# Shaping a nanobody against an antitoxin

The starting design is a 122-residue nanobody modelled against an antitoxin, possibly just one domain of it. Its CDR3 loop lies along a target strand and reaches a helix, while CDR2 and the framework cover nearby hydrophobic residues.

Target sequence: MTVVYTRTGTPMGGKQSEALAYFRARAAAIKKNYGVEPEVKVRAGGPVGQVIMISRMKDLAEFEATKRRVIADTAEGKIPTAPDGVFASGEDALWLEL

Starting nanobody: QVQLQESGGGSVQAGGSLKLSCAASGRPISEYLVGWFRQAPGQDREFVATILQDGITYYADSVKGRFTISRDNAKNTGYLQMNSLKPEDTAVYYCAALDVVRRRYADLYFYWGQGTQVTVSS

Computed backbone of the complex, before any changes:
Amino acid sequence: MTVVYTRTGTPMGGKQSEALAYFRARAAAIKKNYGVEPEVKVRAGGPVGQVIMISRMKDLAEFEATKRRVIADTAEGKIPTAPDGVFASGEDALWLEL
Amino acid sequence: QVQLQESGGGSVQAGGSLKLSCAASGRPISEYLVGWFRQAPGQDREFVATILQDGITYYADSVKGRFTISRDNAKNTGYLQMNSLKPEDTAVYYCAALDVVRRRYADLYFYWGQGTQVTVSS
């Protein structure tokens, strides 16, 4: 049962380039360190410059194991964190494919 | 935060049945995605089953048709009914609760019980 993890960010006005740069850097770090290949997309309508990163894993156990590693590696500075002042809002969500 | 305690583990012969319970305290179990995982010695933790807040269920292929996950929100307890048990089902079984929605890039977090041993002899 495939698990889809999403991170969505709505940038502050004038910060769209910085927001996209963060998401591309984080996606690249996740691919490099865990072999998960996140997709980065921009929203064509709705909140201006909204960006989403989408990761797919084979099940909840792979998600838990990857997330545990991401938390530890982020604390060690290996995974990019959202820069101050770039985002107005953000949401992480987990989806299960039917 | 939510605390979880598993019970109902034990030893059975192959073909037997067990029902595991996951008693939650501190927070309502209805606020979480509830899952069961298992771990045999020297192996990574394996997904077994999950029940969503709306009651939809998912199973690993290895247990589909033999195991049934459920919950009783009034008793604040999740369950795993295990039928047609096989020696390969021998493991420590863990109940987990996951808050599946976060804001402002807060990390999603799994809350775990301490585990209950299931041993299936041939």

Numbering is sequential along each chain, without an antibody scheme. All structures and outcomes here are computed, and none has been checked by experiment. Each variant is built from and compared with the running best, initially the starting design.

## CDR3 and the helix face

Problem: The binder's L98 grazes target F63 and L94, and its R103 grazes G90 and E91. What follows from L to P at position 98 with R to S at position 103?

Solution: Predicted binding weakens greatly, and no reliable pose emerges. Proline may distort the base of CDR3, but the two mutations cannot be separated.

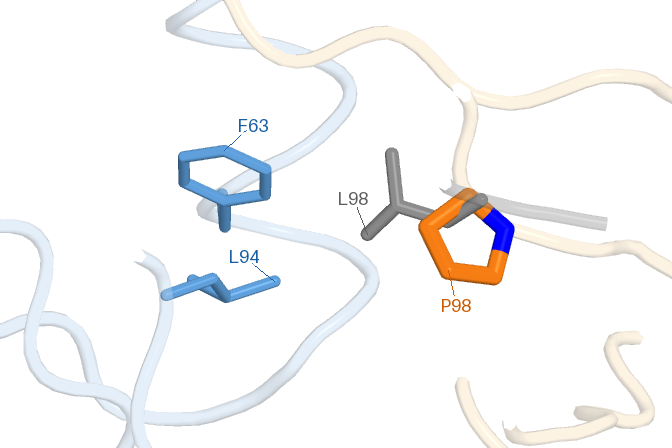
L to P at position 98 near target F63 and L94, with the old side chain gray, the new one orange and target residues blue. The close-ups each come from a single predicted structure, whose polar contacts are dashed; a bond that most other predictions lack is treated as absent in the text.

Problem: The binder's F110 rests against target F63 and E64. What does N offer in its place, through F to N at position 110?

Solution: The mutation is predicted to weaken binding sharply, leaving the pose uncertain. A small polar amide probably cannot replace the ring's contact with the helix.

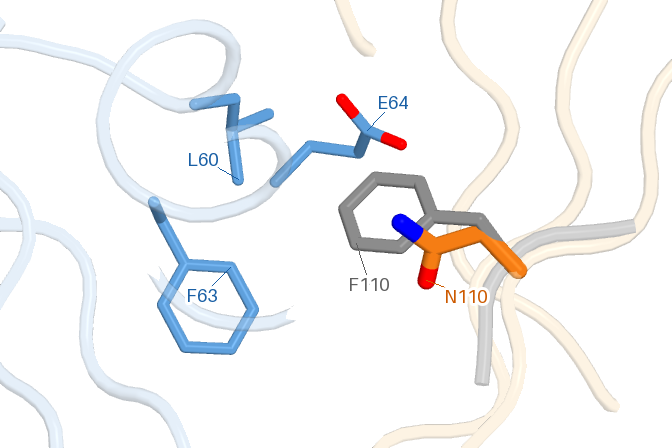
F to N at position 110, overlaid on the earlier pose, with target L60, F63 and E64.

## CDR2 and the CDR3 side chains

Problem: The binder's Y58 lies against target M1, L96 and L98. Its D107 forms salt bridges with target R7 and K67 and touches I71, but sits near the negative D92. How does Y to F at position 58 fare with D to Q at position 107?

Solution: The pair is predicted to strengthen binding and becomes the running best. F58 keeps the same partners, while Q107 touches I71 without the salt bridges. Shedding a hydroxyl among hydrophobic residues could help, as could relieving repulsion from D92.

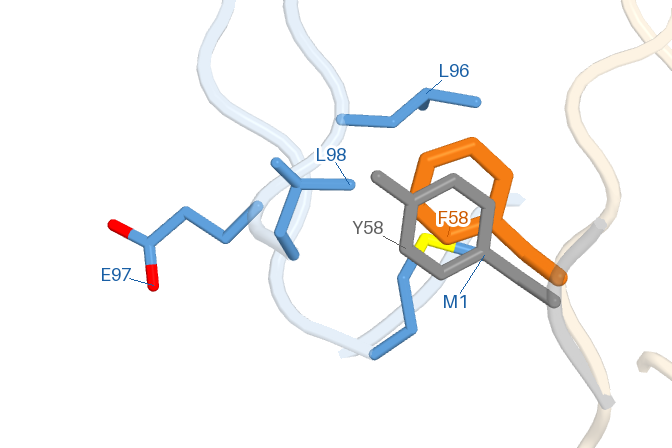
Y to F at position 58 beside target M1, L96 and L98.

Problem: The binder's R104 hydrogen-bonds to the backbone of target F87, and F110 meets F63 and E64. What about R to Y at position 104 with F to Y at position 110?

Solution: Binding is predicted to weaken greatly. Y104 pairs backbone to backbone with target G90, and Y110 retains the old ring's partners, so the contacts hardly explain so large a loss.

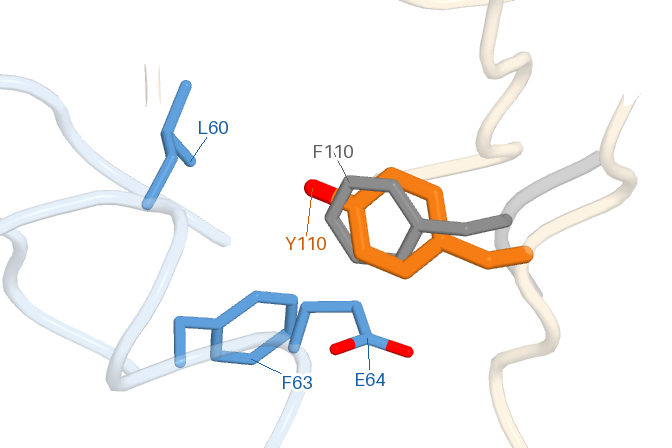
F to Y at position 110 beside target L60, F63 and E64.

Problem: The binder's L52 sits against target L96. How does L to I at position 52 compare?

Solution: Predicted binding is essentially unchanged, so L52 stays. Isoleucine only brushes L96, suggesting that this contact contributes little.

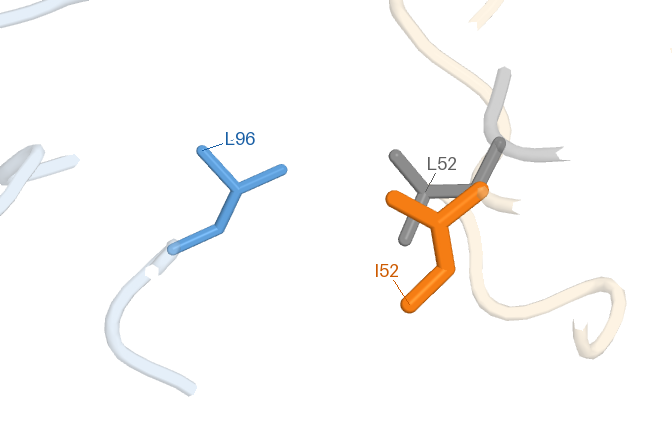
L to I at position 52 beside target L96.

Problem: What happens at target F63 and E64 when the binder's ring there gives way to an aliphatic group, F to L at position 110?

Solution: The variant is predicted to weaken binding severely and has no dependable pose. Hydrophobicity alone seems insufficient; the ring's size and flatness may matter.

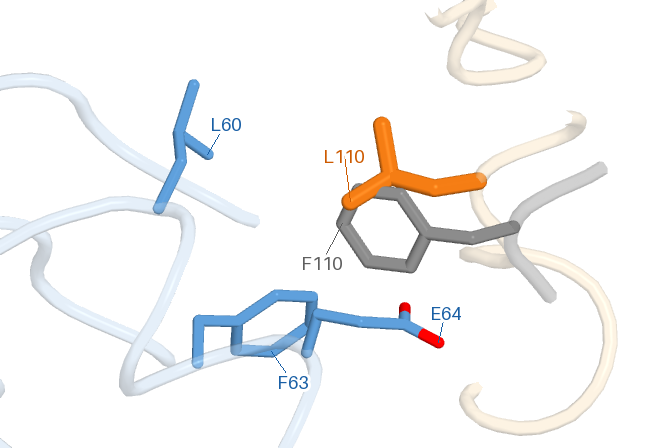
F to L at position 110 with target L60, F63 and E64.

Problem: One of the binder's F110 partners, target E64, is negative. What comes of F to K at position 110?

Solution: Predicted binding weakens steeply, with no trustworthy pose. Any attraction to E64 apparently fails to repay the loss of the ring.

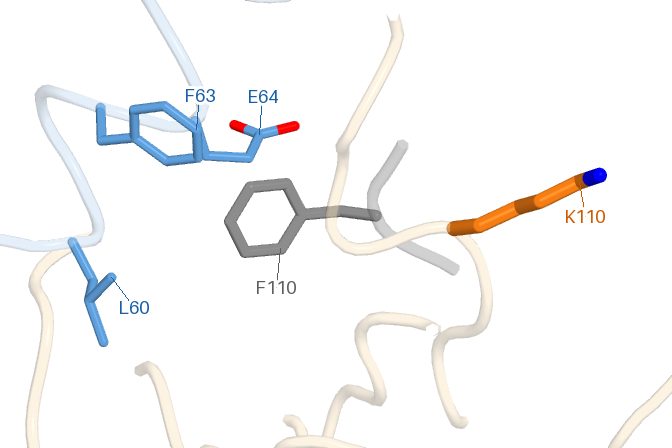
F to K at position 110 with target L60, F63 and E64.

Problem: With the binder's R104 bonded to the backbone of target F87, what does R to S at position 104 do?

Solution: Binding is predicted to stay about level, and R104 is retained. Serine only skims target G90 and D92, so the arginine's hydrogen bond looks dispensable.

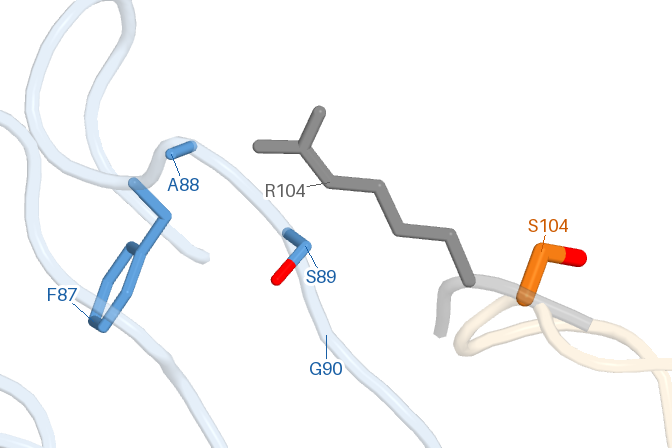
R to S at position 104 near target F87 and G90.

Problem: The binder's F58 covers target M1, L96 and L98, and F110 covers F63 and E64. How does F to L at position 58 combine with F to Y at position 110?

Solution: Together they are predicted to weaken binding. L58 loses target L98, Y110 keeps its partners, and the binder's R45 approaches the like-charged target R68. Y110 has now appeared in two weaker variants, making its hydroxyl a suspect, though it is never tested alone.

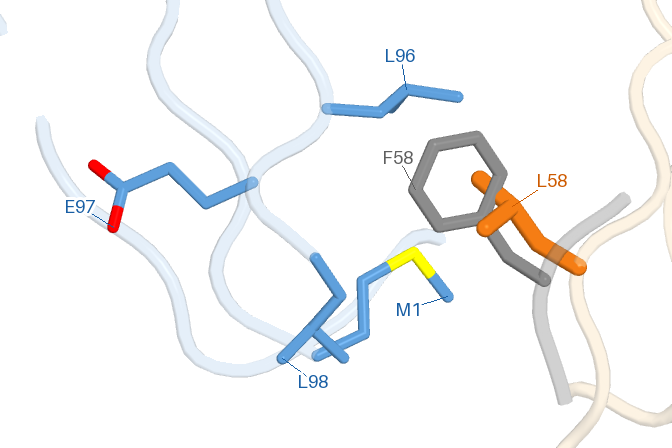
F to L at position 58 beside target M1, L96 and L98.

Problem: The binder's F110 still touches target F63 and E64. How does F to N at position 110 behave now that F58 and Q107 are present?

Solution: It is again predicted to weaken binding, though less drastically. N110 touches target E64 and hydrogen-bonds to K67, but both it and the binder's L108 lose F63. New contacts elsewhere apparently cannot compensate.

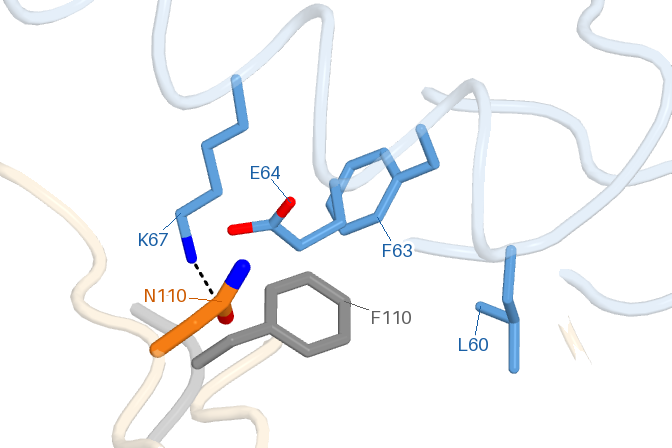
F to N at position 110 with target F63, E64 and K67.

Problem: Arginine has a flat, charged tip. What does F to R at position 110 do where the binder's ring meets target F63 and E64?

Solution: A large weakening of binding is predicted, without a credible pose. As with lysine, positive charge seems a poor substitute for a nonpolar ring.

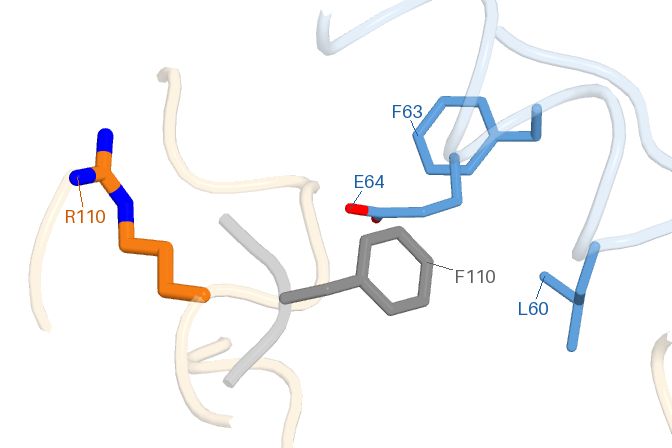
F to R at position 110 with target L60, F63 and E64.

## The target strands and their surroundings

Problem: The binder's R102 forms a salt bridge with target E91. What is the effect of R to S at position 102?

Solution: This mutation is predicted to strengthen binding and joins the running best. S102 lies against target D92, and the binder's Y105 gains E91, although its L108 loses F63. A small side chain may let the loop settle along the strand, outweighing the salt bridge.

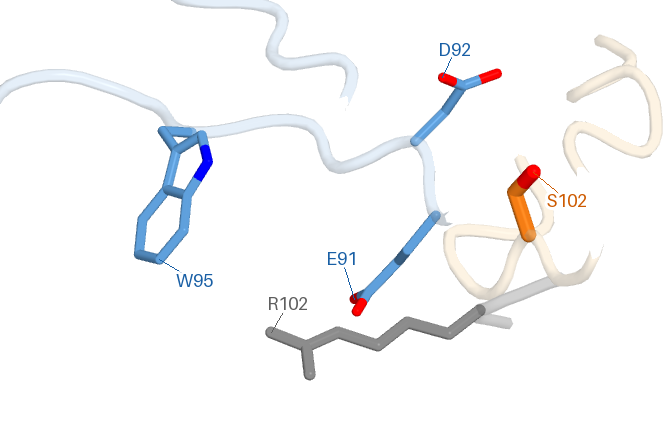
R to S at position 102 beside target E91 and D92.

Problem: The binder's T50 contacts target L60. What changes with T to A at position 50?

Solution: Predicted binding barely moves, so T50 remains. Alanine scarcely reaches L60, but the binder's L33 gains target L96 and its Y105 bonds to the G9 backbone, perhaps offsetting the loss.

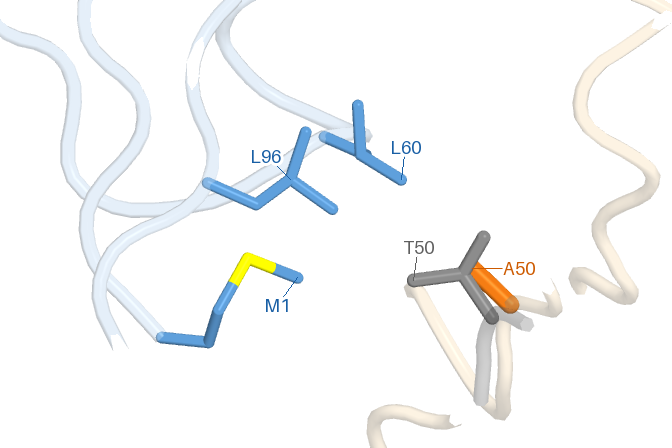
T to A at position 50 near target M1, L60 and L96.

Problem: The binder's Y105 touches target R7, T8, A82, G90 and E91, and hydrogen-bonds to the T8 backbone. What results from Y to F at position 105?

Solution: The variant is predicted to strengthen binding and becomes the running best. F105 gives up E91 and the T8 bond, but adds target G9, F23 and F87, and its backbone bonds to R7. Without the hydroxyl, the ring probably fits this largely nonpolar pocket better.

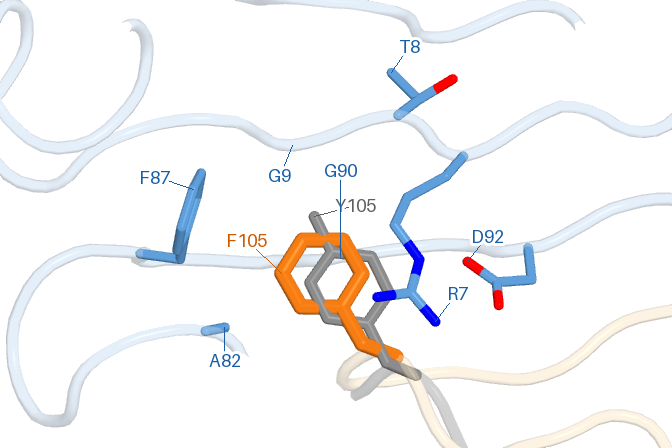
Y to F at position 105 among target R7, T8, G9, A82, F87 and G90.

Problem: The binder's L52 touches target L96, and R104 now pairs backbone to backbone with G90. How does L to T at position 52 fare with R to Y at position 104?

Solution: No real change in binding is predicted, and neither mutation is kept. T52 makes only faint contact with L96, while Y104 preserves the backbone bond, which needs no particular side chain. This tolerance points further toward Y110 as the cause of the earlier loss.

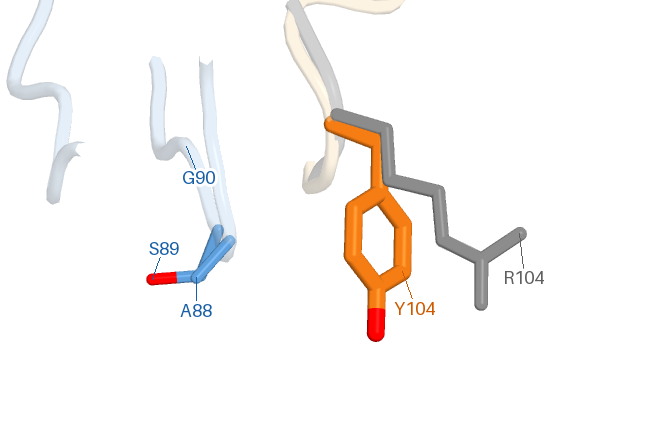
R to Y at position 104 beside target A88, S89 and G90.

Problem: The binder's S102 shares a backbone hydrogen bond with target D92, which its A106 lightly touches. What follows from S to R at position 102 with A to G at position 106?

Solution: The pair is predicted to weaken binding and is dropped. R102 regains the salt bridge with target E91 and the G106 backbone bonds to D92, but the binder's V100 loses its backbone bond to L94, and other packing loosens. This fits the earlier preference for serine, though glycine may contribute.

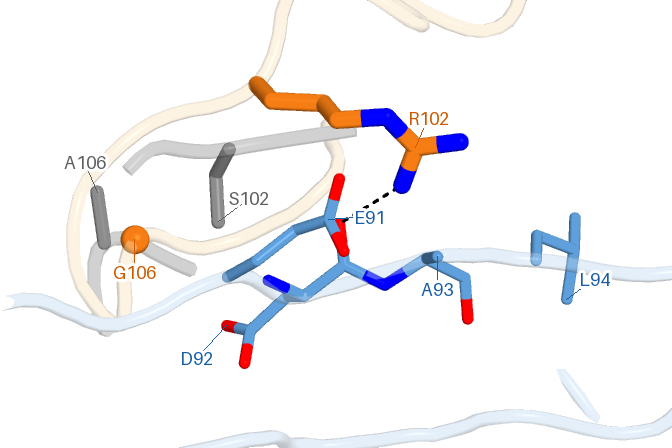
S to R at position 102 and A to G at position 106 along target E91 to L94.

## What the target asks of a binder

The best design carries F58, S102, F105 and Q107. It has a confidently modelled interface and is predicted to bind far more strongly than the start.

Final nanobody: QVQLQESGGGSVQAGGSLKLSCAASGRPISEYLVGWFRQAPGQDREFVATILQDGITFYADSVKGRFTISRDNAKNTGYLQMNSLKPEDTAVYYCAALDVVSRRFAQLYFYWGQGTQVTVSS

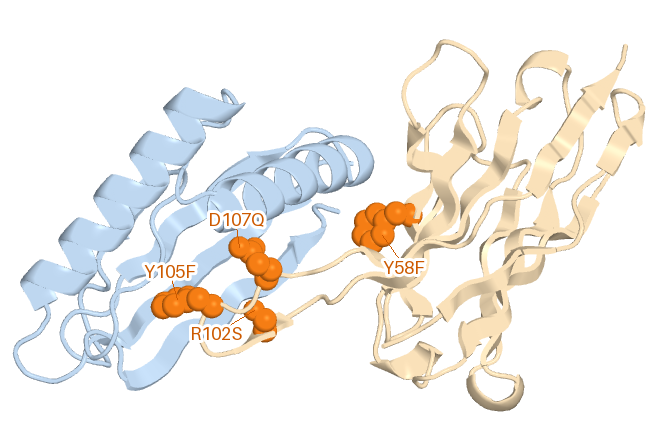
The final complex, with the target pale blue, the binder pale orange and the mutated side chains as orange spheres.

The predictions favor phenylalanine at binder position 110, against target F63 and E64, and at 105, in the pocket lined by R7, F23, A82 and F87. They favor a small residue at 102, within a stretch where binder positions 100, 102 and 104 pair with the target backbone at L94, D92 and G90. F58 on the target's hydrophobic chain ends and neutral Q107 near K67 and I71 are supported as a pair. Binder positions 50, 52 and 104 appear tolerant.

The predictions argue against replacing F110, against restoring arginine at 102 just for its salt bridge and, less certainly, against proline at binder position 98. Overall, they favor snug nonpolar rings and backbone pairing over added charge pairs.